User: A phenylalanine, next to last in its chain, sits in the site I want to bind on peptidyl-tRNA hydrolase from Wallemia mellicola.

Target: MSNNRPLIQIILRRDLLDLHSWTFGMLAAQTAHAATAVIQETHSDPLTQEYVSPDNLDKMRKTVLQTPDGESLVRLYQDILPLGKAKLWIEQPENIPTAIAIAPNKSKKIKDLLRHNGCVFF

Starting 70-residue minibinder: SALDDPDDPPELRALKRQARRDYLEALARGEDPDVYLIARNASPEDREKFNAVAWFLEDFDDEVQEALAQ

Predicted starting complex, target first:
Amino acid sequence: MSNNRPLIQIILRRDLLDLHSWTFGMLAAQTAHAATAVIQETHSDPLTQEYVSPDNLDKMRKTVLQTPDGESLVRLYQDILPLGKAKLWIEQPENIPTAIAIAPNKSKKIKDLLRHNGCVFF
Amino acid sequence: SALDDPDDPPELRALKRQARRDYLEALARGEDPDVYLIARNASPEDREKFNAVAWFLEDFDDEVQEALAQ
């Protein structure tokens, strides 16, 4: 039978890599920050419980997408909030947005929003 | 279905049809289809086609899940 499990989408801002000399490792840390935070913040949600359940620990499907810059990332975050729960990671001490993690979901509306906002797979 | 976009170039249409078959074959084997991996294998060196196939498979996954829920 289908194994359609809840999915986390992560959105990174591409300009950190291209314009601000961030490394792959620094970007990877941003995904880990955002994903960990959103899982903890939504730990009582049934979809998050399913996502981290023992049956799903070897899968925990994620997609990683990109927007061009910090302003586009923040606008996208605001557009996500009516559709679902999400974490916008703010890196300190610089106080800059770096990543979004959308709580575990099966939402077609979230997929449609991300595609129509021009997000591309990383 | 909406999956056959007549505006796609023939090569992209063929990639999407093969990706759909790969998805369905994984389901038939009792596996969890890996959209990311299927898209990467369909177009390992062309990022634009990779992205198009990945979004196509996300739409196809939605259609399959909607059908199974009925």

Expert: That is target Phe121, which meets the binder's third helix. Every structure and binding change here is a computed prediction, not a measurement. Each candidate is compared with the incumbent, the best design so far. Substituted residues are the binder's, and their contact partners are the target's.

User: Can I order Asp46Asn, Asn51Phe, Trp55Asp and Gln65Tyr together without losing binding? Trp55 lies against target Leu65, Lys111, Leu114, Arg115 and Phe121. Asn51 hydrogen-bonds to Phe121's backbone, Gln65 touches Asn4, and Asp46 has no lasting partner.

Expert: No, predicted binding drops sharply, and no reliable pose emerges. Putting a charge in tryptophan's largely nonpolar seat is a plausible cause, though not isolated.

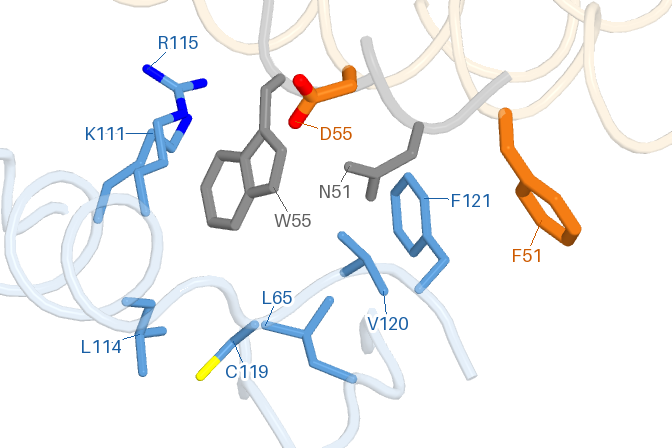
Trp55Asp and Asn51Phe near target Leu114, Val120 and Phe121, with old side chains gray, new ones orange and target residues blue. Here and below, any dashes link polar atoms that lie close in one sampled model; the discussion ignores those that don't recur across predictions.

User: My colleague thinks Tyr36Glu binds more poorly, since this second-helix tyrosine hydrogen-bonds to target Phe122's backbone. Is that true?

Expert: No, predicted binding is comparable, and the incumbent stays. Glu36 only grazes Phe121, but binder Asp32 gains a salt bridge to target Arg5, perhaps compensating.

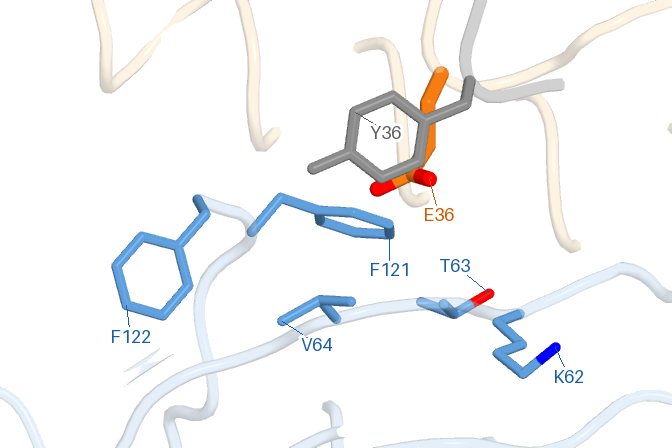
Tyr36Glu near target Val64, Phe121 and Phe122.

User: Statement: Gly30Leu, Glu58Tyr, Asp59Tyr and Asp61Gln would impair recognition. Glu58 forms salt bridges with target Arg61 and Lys111, and Asp59 with Arg115. Asp61 brushes Lys111, while Gly30 is free. True?

Expert: True, modelled recognition is severely impaired, with no dependable pose. Removing three acids facing a basic surface may explain it.

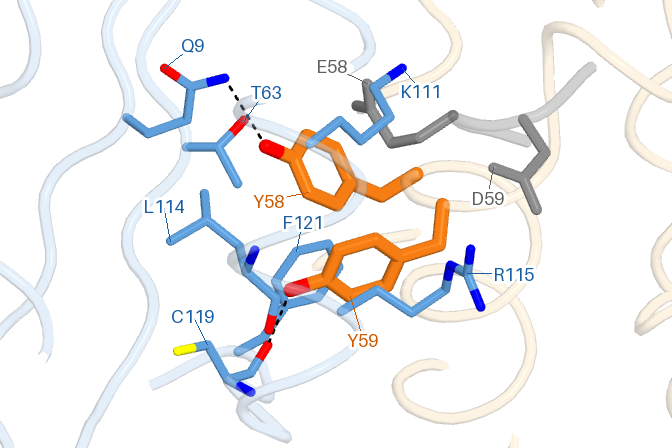
Glu58Tyr and Asp59Tyr near target Lys111 and Arg115.

User: Assume Gln65Asp is introduced late in the third helix, where glutamine rests against target Asn4. Does binding drop?

Expert: No, it is predicted to rise, making this the incumbent. Asp65 keeps Asn4 and hydrogen-bonds to Ser2, possibly steadying the target's N-terminus. Binder Tyr36 also switches its backbone partner from Phe122 to Val64.

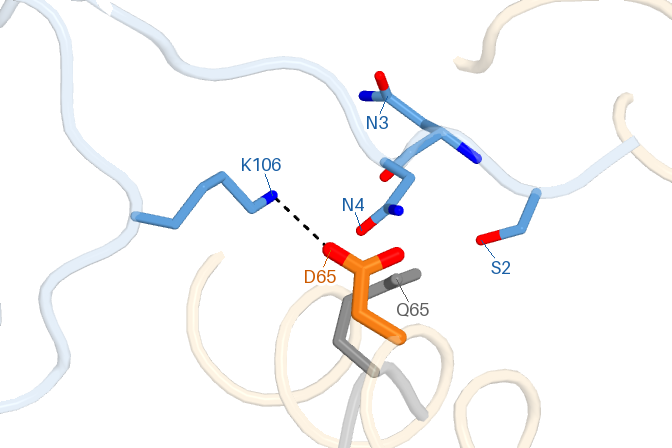
Gln65Asp near target Ser2, Asn3 and Asn4.

User: In which direction do Arg47His, Asn51Gln, Trp55Leu and Asp65Tyr push binding? Arg47 and Asn51 bond to the target's C-terminal backbone, Trp55 covers the Leu114 patch, and Asp65 holds Ser2.

Expert: Nowhere; predicted binding stays put, as does the incumbent. His47 and Gln51 both bond to Phe121's backbone, Leu55 retains only Arg115, and Tyr65 touches Asn4. The preserved bonds and a new salt bridge from binder Asp32 to Arg5 may offset the lost packing.

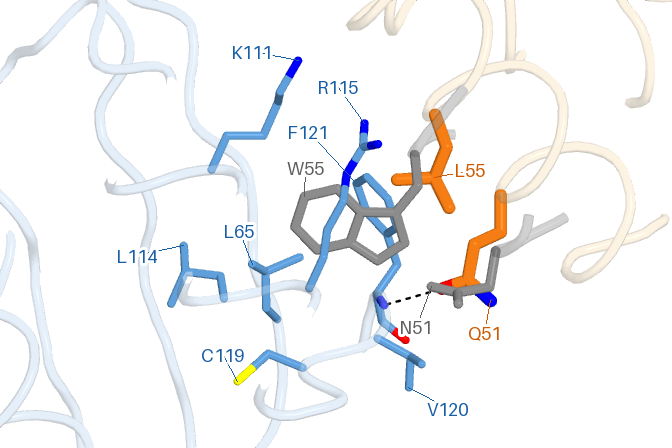
Trp55Leu and Asn51Gln near target Arg115, Val120 and Phe121.

User: Arg47 hydrogen-bonds to the backbones of target Phe121 and Phe122. After Arg47Ile alone, does binding go down?

Expert: Yes, predicted binding goes down. Isoleucine's side chain cannot donate hydrogen bonds and finds no stable partner. Binder Tyr36 and Phe50 lose contacts too, suggesting that the surrounding interface loosens.

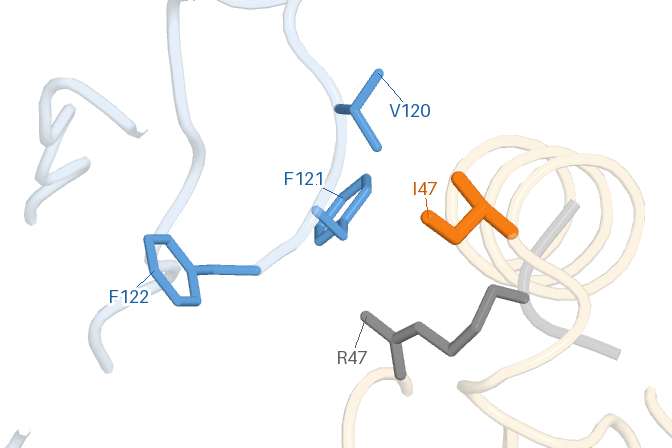
Arg47Ile near target Val120, Phe121 and Phe122.

User: Can I safely order Leu27Met, Asp32Asn, Tyr36Phe and Asp65Met? Leu27 skims the target's N-terminus, while Asp32 hydrogen-bonds to Asn3, Tyr36 to Val64's backbone and Asp65 to Ser2.

Expert: No, binding is expected to drop. Met27 grazes Asn3, Asn32 disengages, Phe36 only brushes the terminal phenylalanines, and Met65 lies against Asn3 and Asn4. The lost hydrogen bonds probably matter, but their effects cannot be separated.

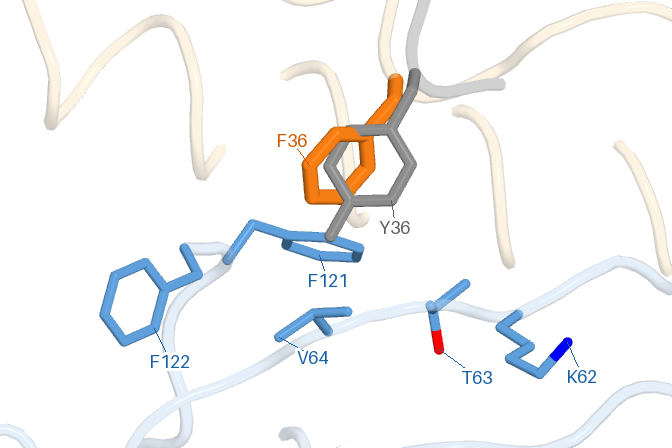
Tyr36Phe near target Thr63, Val64 and Phe121.

User: Phe50 leans on target Phe121, and Leu68 on Ser2. Does Phe50His with Leu68Ile bind more poorly, as my colleague suspects?

Expert: Yes, the prediction agrees with your colleague. His50 scarcely reaches Phe122, and Ile68 scarcely reaches Asn3. Binder Arg47 also loses its Phe122 bond and approaches positively charged target Arg14. Thinner packing at both sites is a likely contributor.

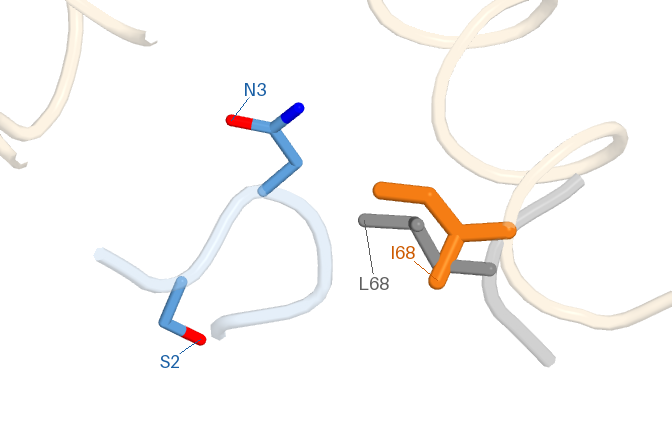
Leu68Ile near target Ser2 and Asn3.

User: Statement: Tyr23Phe, Glu58Lys, Asp59Gly and Asp62Phe would impair recognition. Tyr23 grazes Asn3, and the three acids pair with target Arg61, Lys111 and Arg115. True?

Expert: True, computed recognition suffers greatly, and the binder has no convincing placement. Stripping those acids while adding a lysine probably turns attraction into repulsion.

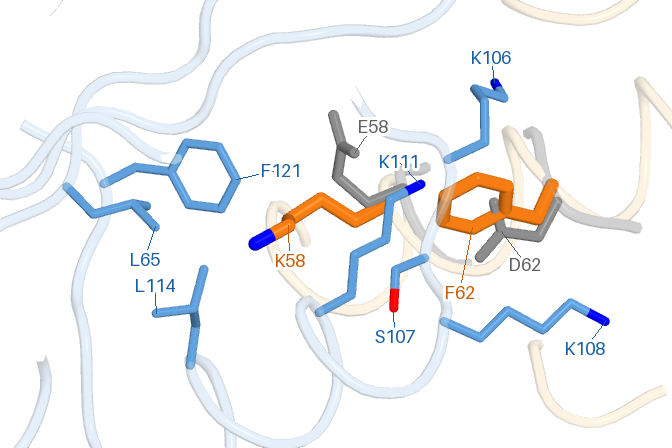
Glu58Lys and Asp62Phe, laid onto the earlier design's pose, near target Lys108 and Lys111.

User: Assume Leu27Phe, Phe50Ile, Glu58Gly and Glu66Phe are introduced. Leu27 skims the target's N-terminus, Phe50 meets Phe121, Glu58 pairs with target Arg61 and Lys111, and Glu66 with Lys108. Does binding drop?

Expert: Yes, it is predicted to drop steeply, leaving no trustworthy pose. Salt-bridging acids again disappear, and glycine may weaken the helix, though no single cause is established.

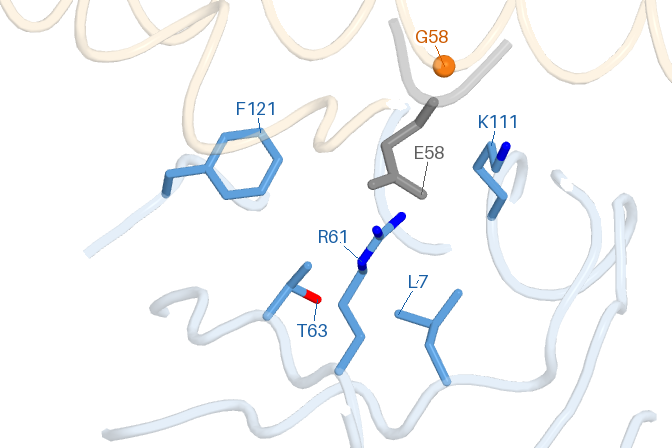
Glu58Gly near target Arg61, Thr63 and Lys111.

User: Which way do Asp59Tyr and Asp61Arg push binding? Asp59 pairs with target Arg115 but sits near negatively charged Asp112, while Asp61 hardly reaches Asn3 and Lys111.

Expert: Upward in the prediction, so both enter the incumbent. Tyr59 lies along Lys111 and Arg115 and hydrogen-bonds to Asp112, possibly relieving repulsion. Binder Arg61 rests against target Arg61 despite their matching charges, so its contribution is unclear.

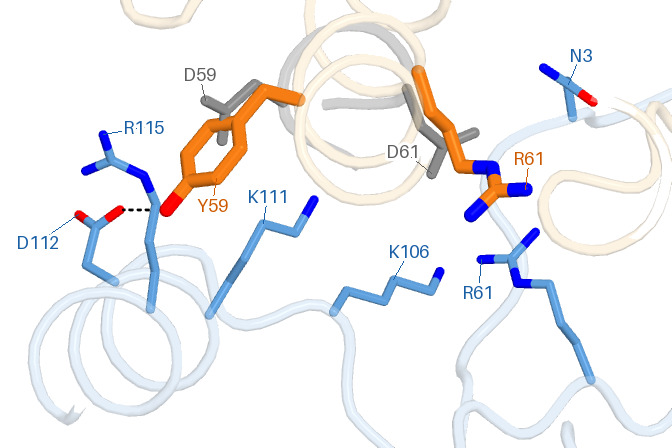
Asp59Tyr and Asp61Arg near target Arg61, Asp112 and Arg115.

User: After Tyr36Trp, Arg47Met, Asn51Asp and Ala54Ile, does binding go down? The first three original residues bond to target backbone at Val64, Phe121 or Phe122, and Ala54 touches Phe121.

Expert: Yes, predicted binding goes far down. Asp51 and Ile54 preserve their positions' contacts, but Trp36 and Met47 disengage, suggesting that lost backbone bonds contribute.

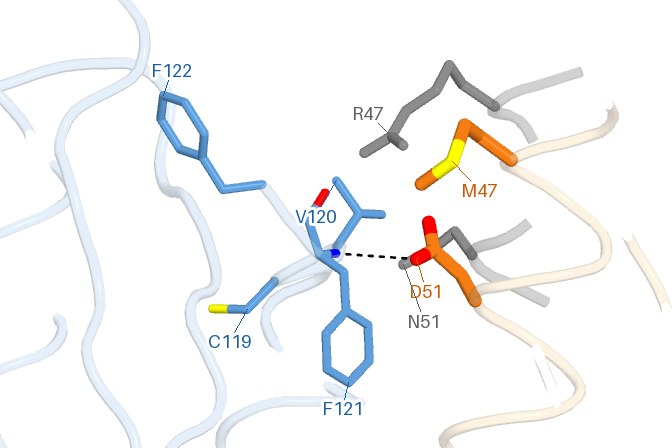
Asn51Asp and Arg47Met near target Val120, Phe121 and Phe122.

User: Can I order Tyr36Gln, Phe50Tyr, Ala54Gly and Tyr59Asp without losing binding? Tyr36, Phe50 and Ala54 all touch target Phe121, Tyr36 bonds to Val64, and Tyr59 bonds to Asp112.

Expert: Yes, binding is expected to improve, and this candidate becomes the incumbent. Gln36 bonds to the backbones of Val64 and Phe122. Tyr50 contacts both terminal phenylalanines and also bonds to Phe122's backbone. Gly54 only grazes Phe121, while the restored Asp59 pairs with Lys111 and Arg115. Together these gains seem to outweigh binder Arg47 losing its backbone bonds.

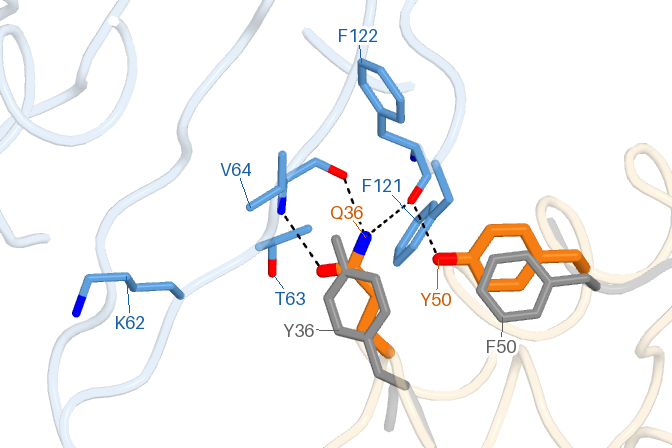
Tyr36Gln and Phe50Tyr near target Val64, Phe121 and Phe122.

User: Lys49, in the third helix, has no lasting target contact. Is my colleague correct that Lys49Leu binds more poorly?

Expert: No, modelled binding is comparable, presumably because leucine makes no lasting contact either. The incumbent keeps lysine.

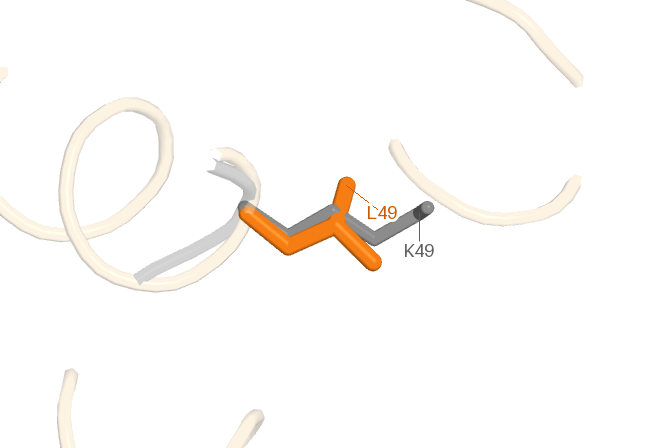
Lys49Leu, with no target residue close enough to draw.

User: Statement: Val35Thr, Tyr50His, Glu58Met and Arg61Phe would impair recognition. Val35 brushes Phe121, Tyr50 covers both terminal phenylalanines, Glu58 bonds to Thr63 and Lys111, and binder Arg61 meets target Arg61. True?

Expert: True, predicted recognition is greatly impaired. Thr35 bonds to Lys62's backbone, His50 keeps the Phe122 bond with less packing, Met58 meets Thr63 and Phe121, and Phe61 stays against target Arg61. However, the pose shifts and binder Gln36 loses Val64 and Phe121, which may be the main cost.

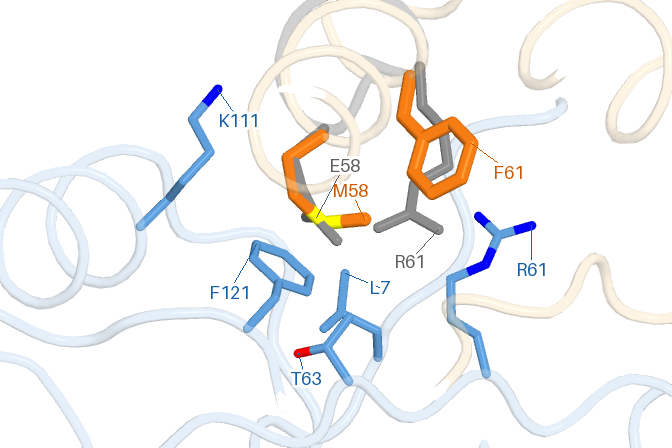
Glu58Met and Arg61Phe near target Arg61, Thr63 and Phe121.

User: Assume Gln36Tyr, Asn51Gln, Gly54Leu and Trp55Asp are introduced. Gln36 and Asn51 bond to target backbone, Gly54 skims Phe121, and Trp55 spans Leu65, Leu114 and Phe121. Does binding drop?

Expert: Yes, a large drop is predicted, with no credible pose. Both candidates carrying Asp55 behave this way, which suggests that the nonpolar patch rejects an acid, although neither isolates it.

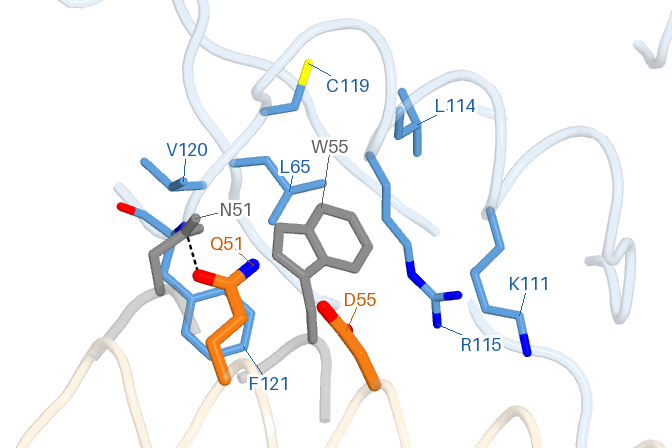
Trp55Asp and Asn51Gln near target Leu65, Leu114 and Phe121.

User: In which direction do Ala2Ser, Ser43Ala, Glu58Met and Phe60Leu push binding? Only Glu58 has steady contacts, bonding to target Thr63 and, through backbone, Lys111.

Expert: Upward, by the prediction, and all four join the incumbent. Met58 settles against Lys111 and Phe121, while the others remain out of contact. Its flexible nonpolar chain plausibly suits the ring and lysine's hydrocarbon stem. Still, it also appears in an earlier, much poorer candidate, so context matters.

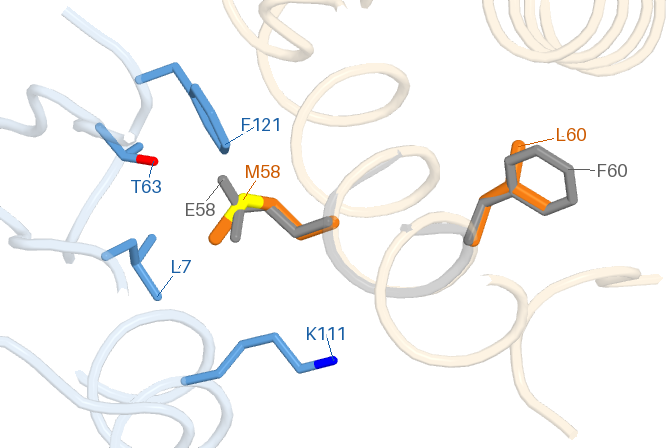
Glu58Met and Phe60Leu with target Thr63, Lys111 and Phe121.

User: After Ser2Pro, Arg47Leu, Tyr50Phe and Asn51Leu, does binding go down? Binder Ser2 is free, Arg47 sits near target Arg14, and Tyr50 and Asn51 bond to the backbones of Phe122 and Phe121, respectively.

Expert: Yes, computed binding falls heavily, and the pose becomes uncertain. Neither Phe50 nor Leu51 has a side chain able to make those hydrogen bonds, which probably releases the target's tail.

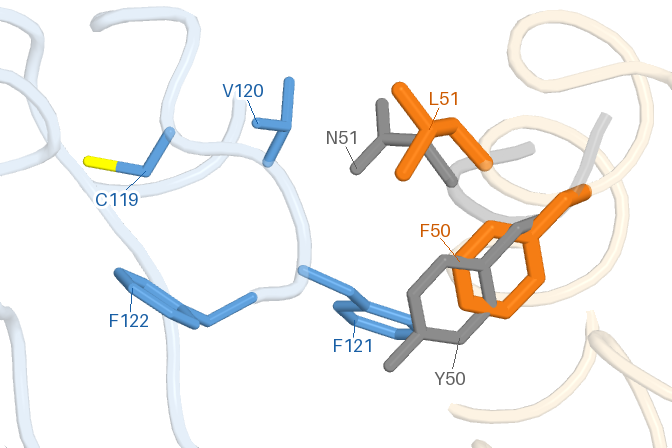
Asn51Leu and Tyr50Phe near target Val120, Phe121 and Phe122.

User: Can I order Gln36Phe and Asp65Leu without worry? Gln36 bonds to Val64's backbone, and Asp65 now touches Asn3 and Asn4 and pairs with target Arg61.

Expert: No, binding is expected to drop sharply. Phe36 lies against Thr63, Val64 and Phe121, and Leu65 against Asn3 and Asn4. The hydrogen bond and salt bridge vanish, as does binder Asp32's pairing with Arg5. Packing alone apparently cannot replace them.

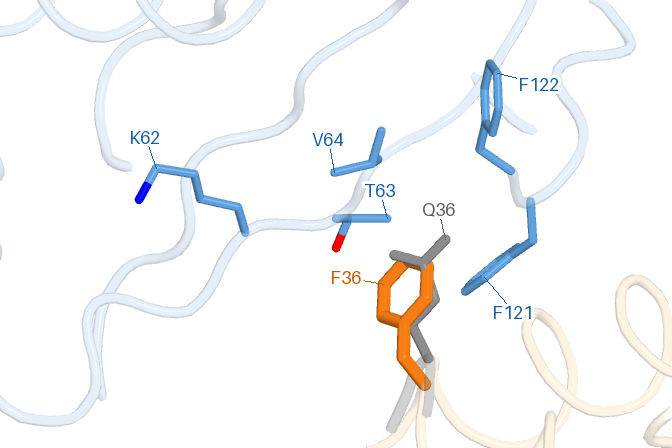
Gln36Phe near target Thr63, Val64 and Phe121.

User: Which design is best overall?

Expert: The incumbent carrying Ala2Ser, Tyr36Gln, Ser43Ala, Phe50Tyr, Ala54Gly, Glu58Met, Phe60Leu, Asp61Arg and Gln65Asp. It is predicted to bind far better than the start, with a confidently modelled interface.

Final sequence: SSLDDPDDPPELRALKRQARRDYLEALARGEDPDVQLIARNAAPEDREKYNAVGWFLMDLRDEVDEALAQ

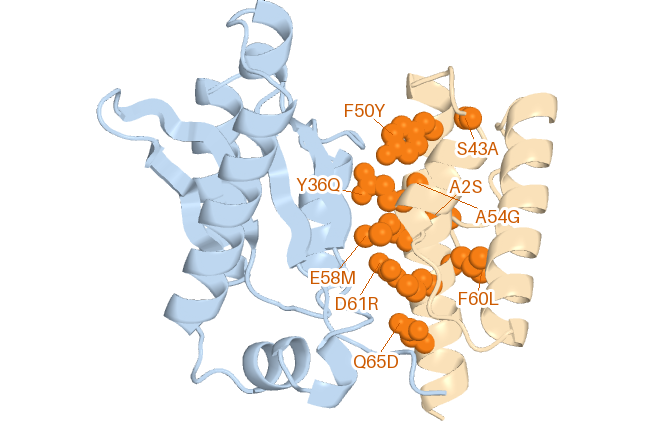
The final complex, with the target pale blue, the binder pale orange and side chains differing from the start as orange spheres.

User: What does this target want from a binder?

Expert: The predictions favor nonpolar packing around target Phe121, combined with hydrogen bonds to nearby backbone. Binder Trp55, Met58 and Tyr50 supply packing, while Gln36, Asn51 and Tyr50 bond to target Val64, Phe121 and Phe122, respectively. Around that center, they favor acids at binder positions 32, 59, 62, 65 and 66, facing target Arg5, Arg61, Lys108, Lys111 and Arg115. There is some latitude, since leucine at 55 and tyrosine at 59 or 65 are tolerated in particular combinations.

They disfavor aspartate at 55, phenylalanine or tryptophan at 36, nonpolar replacements at 47 and 51, and removing several salt-bridging acids at once. Most of these preferences come from grouped substitutions, so they are firmer as a pattern than as rules for single residues.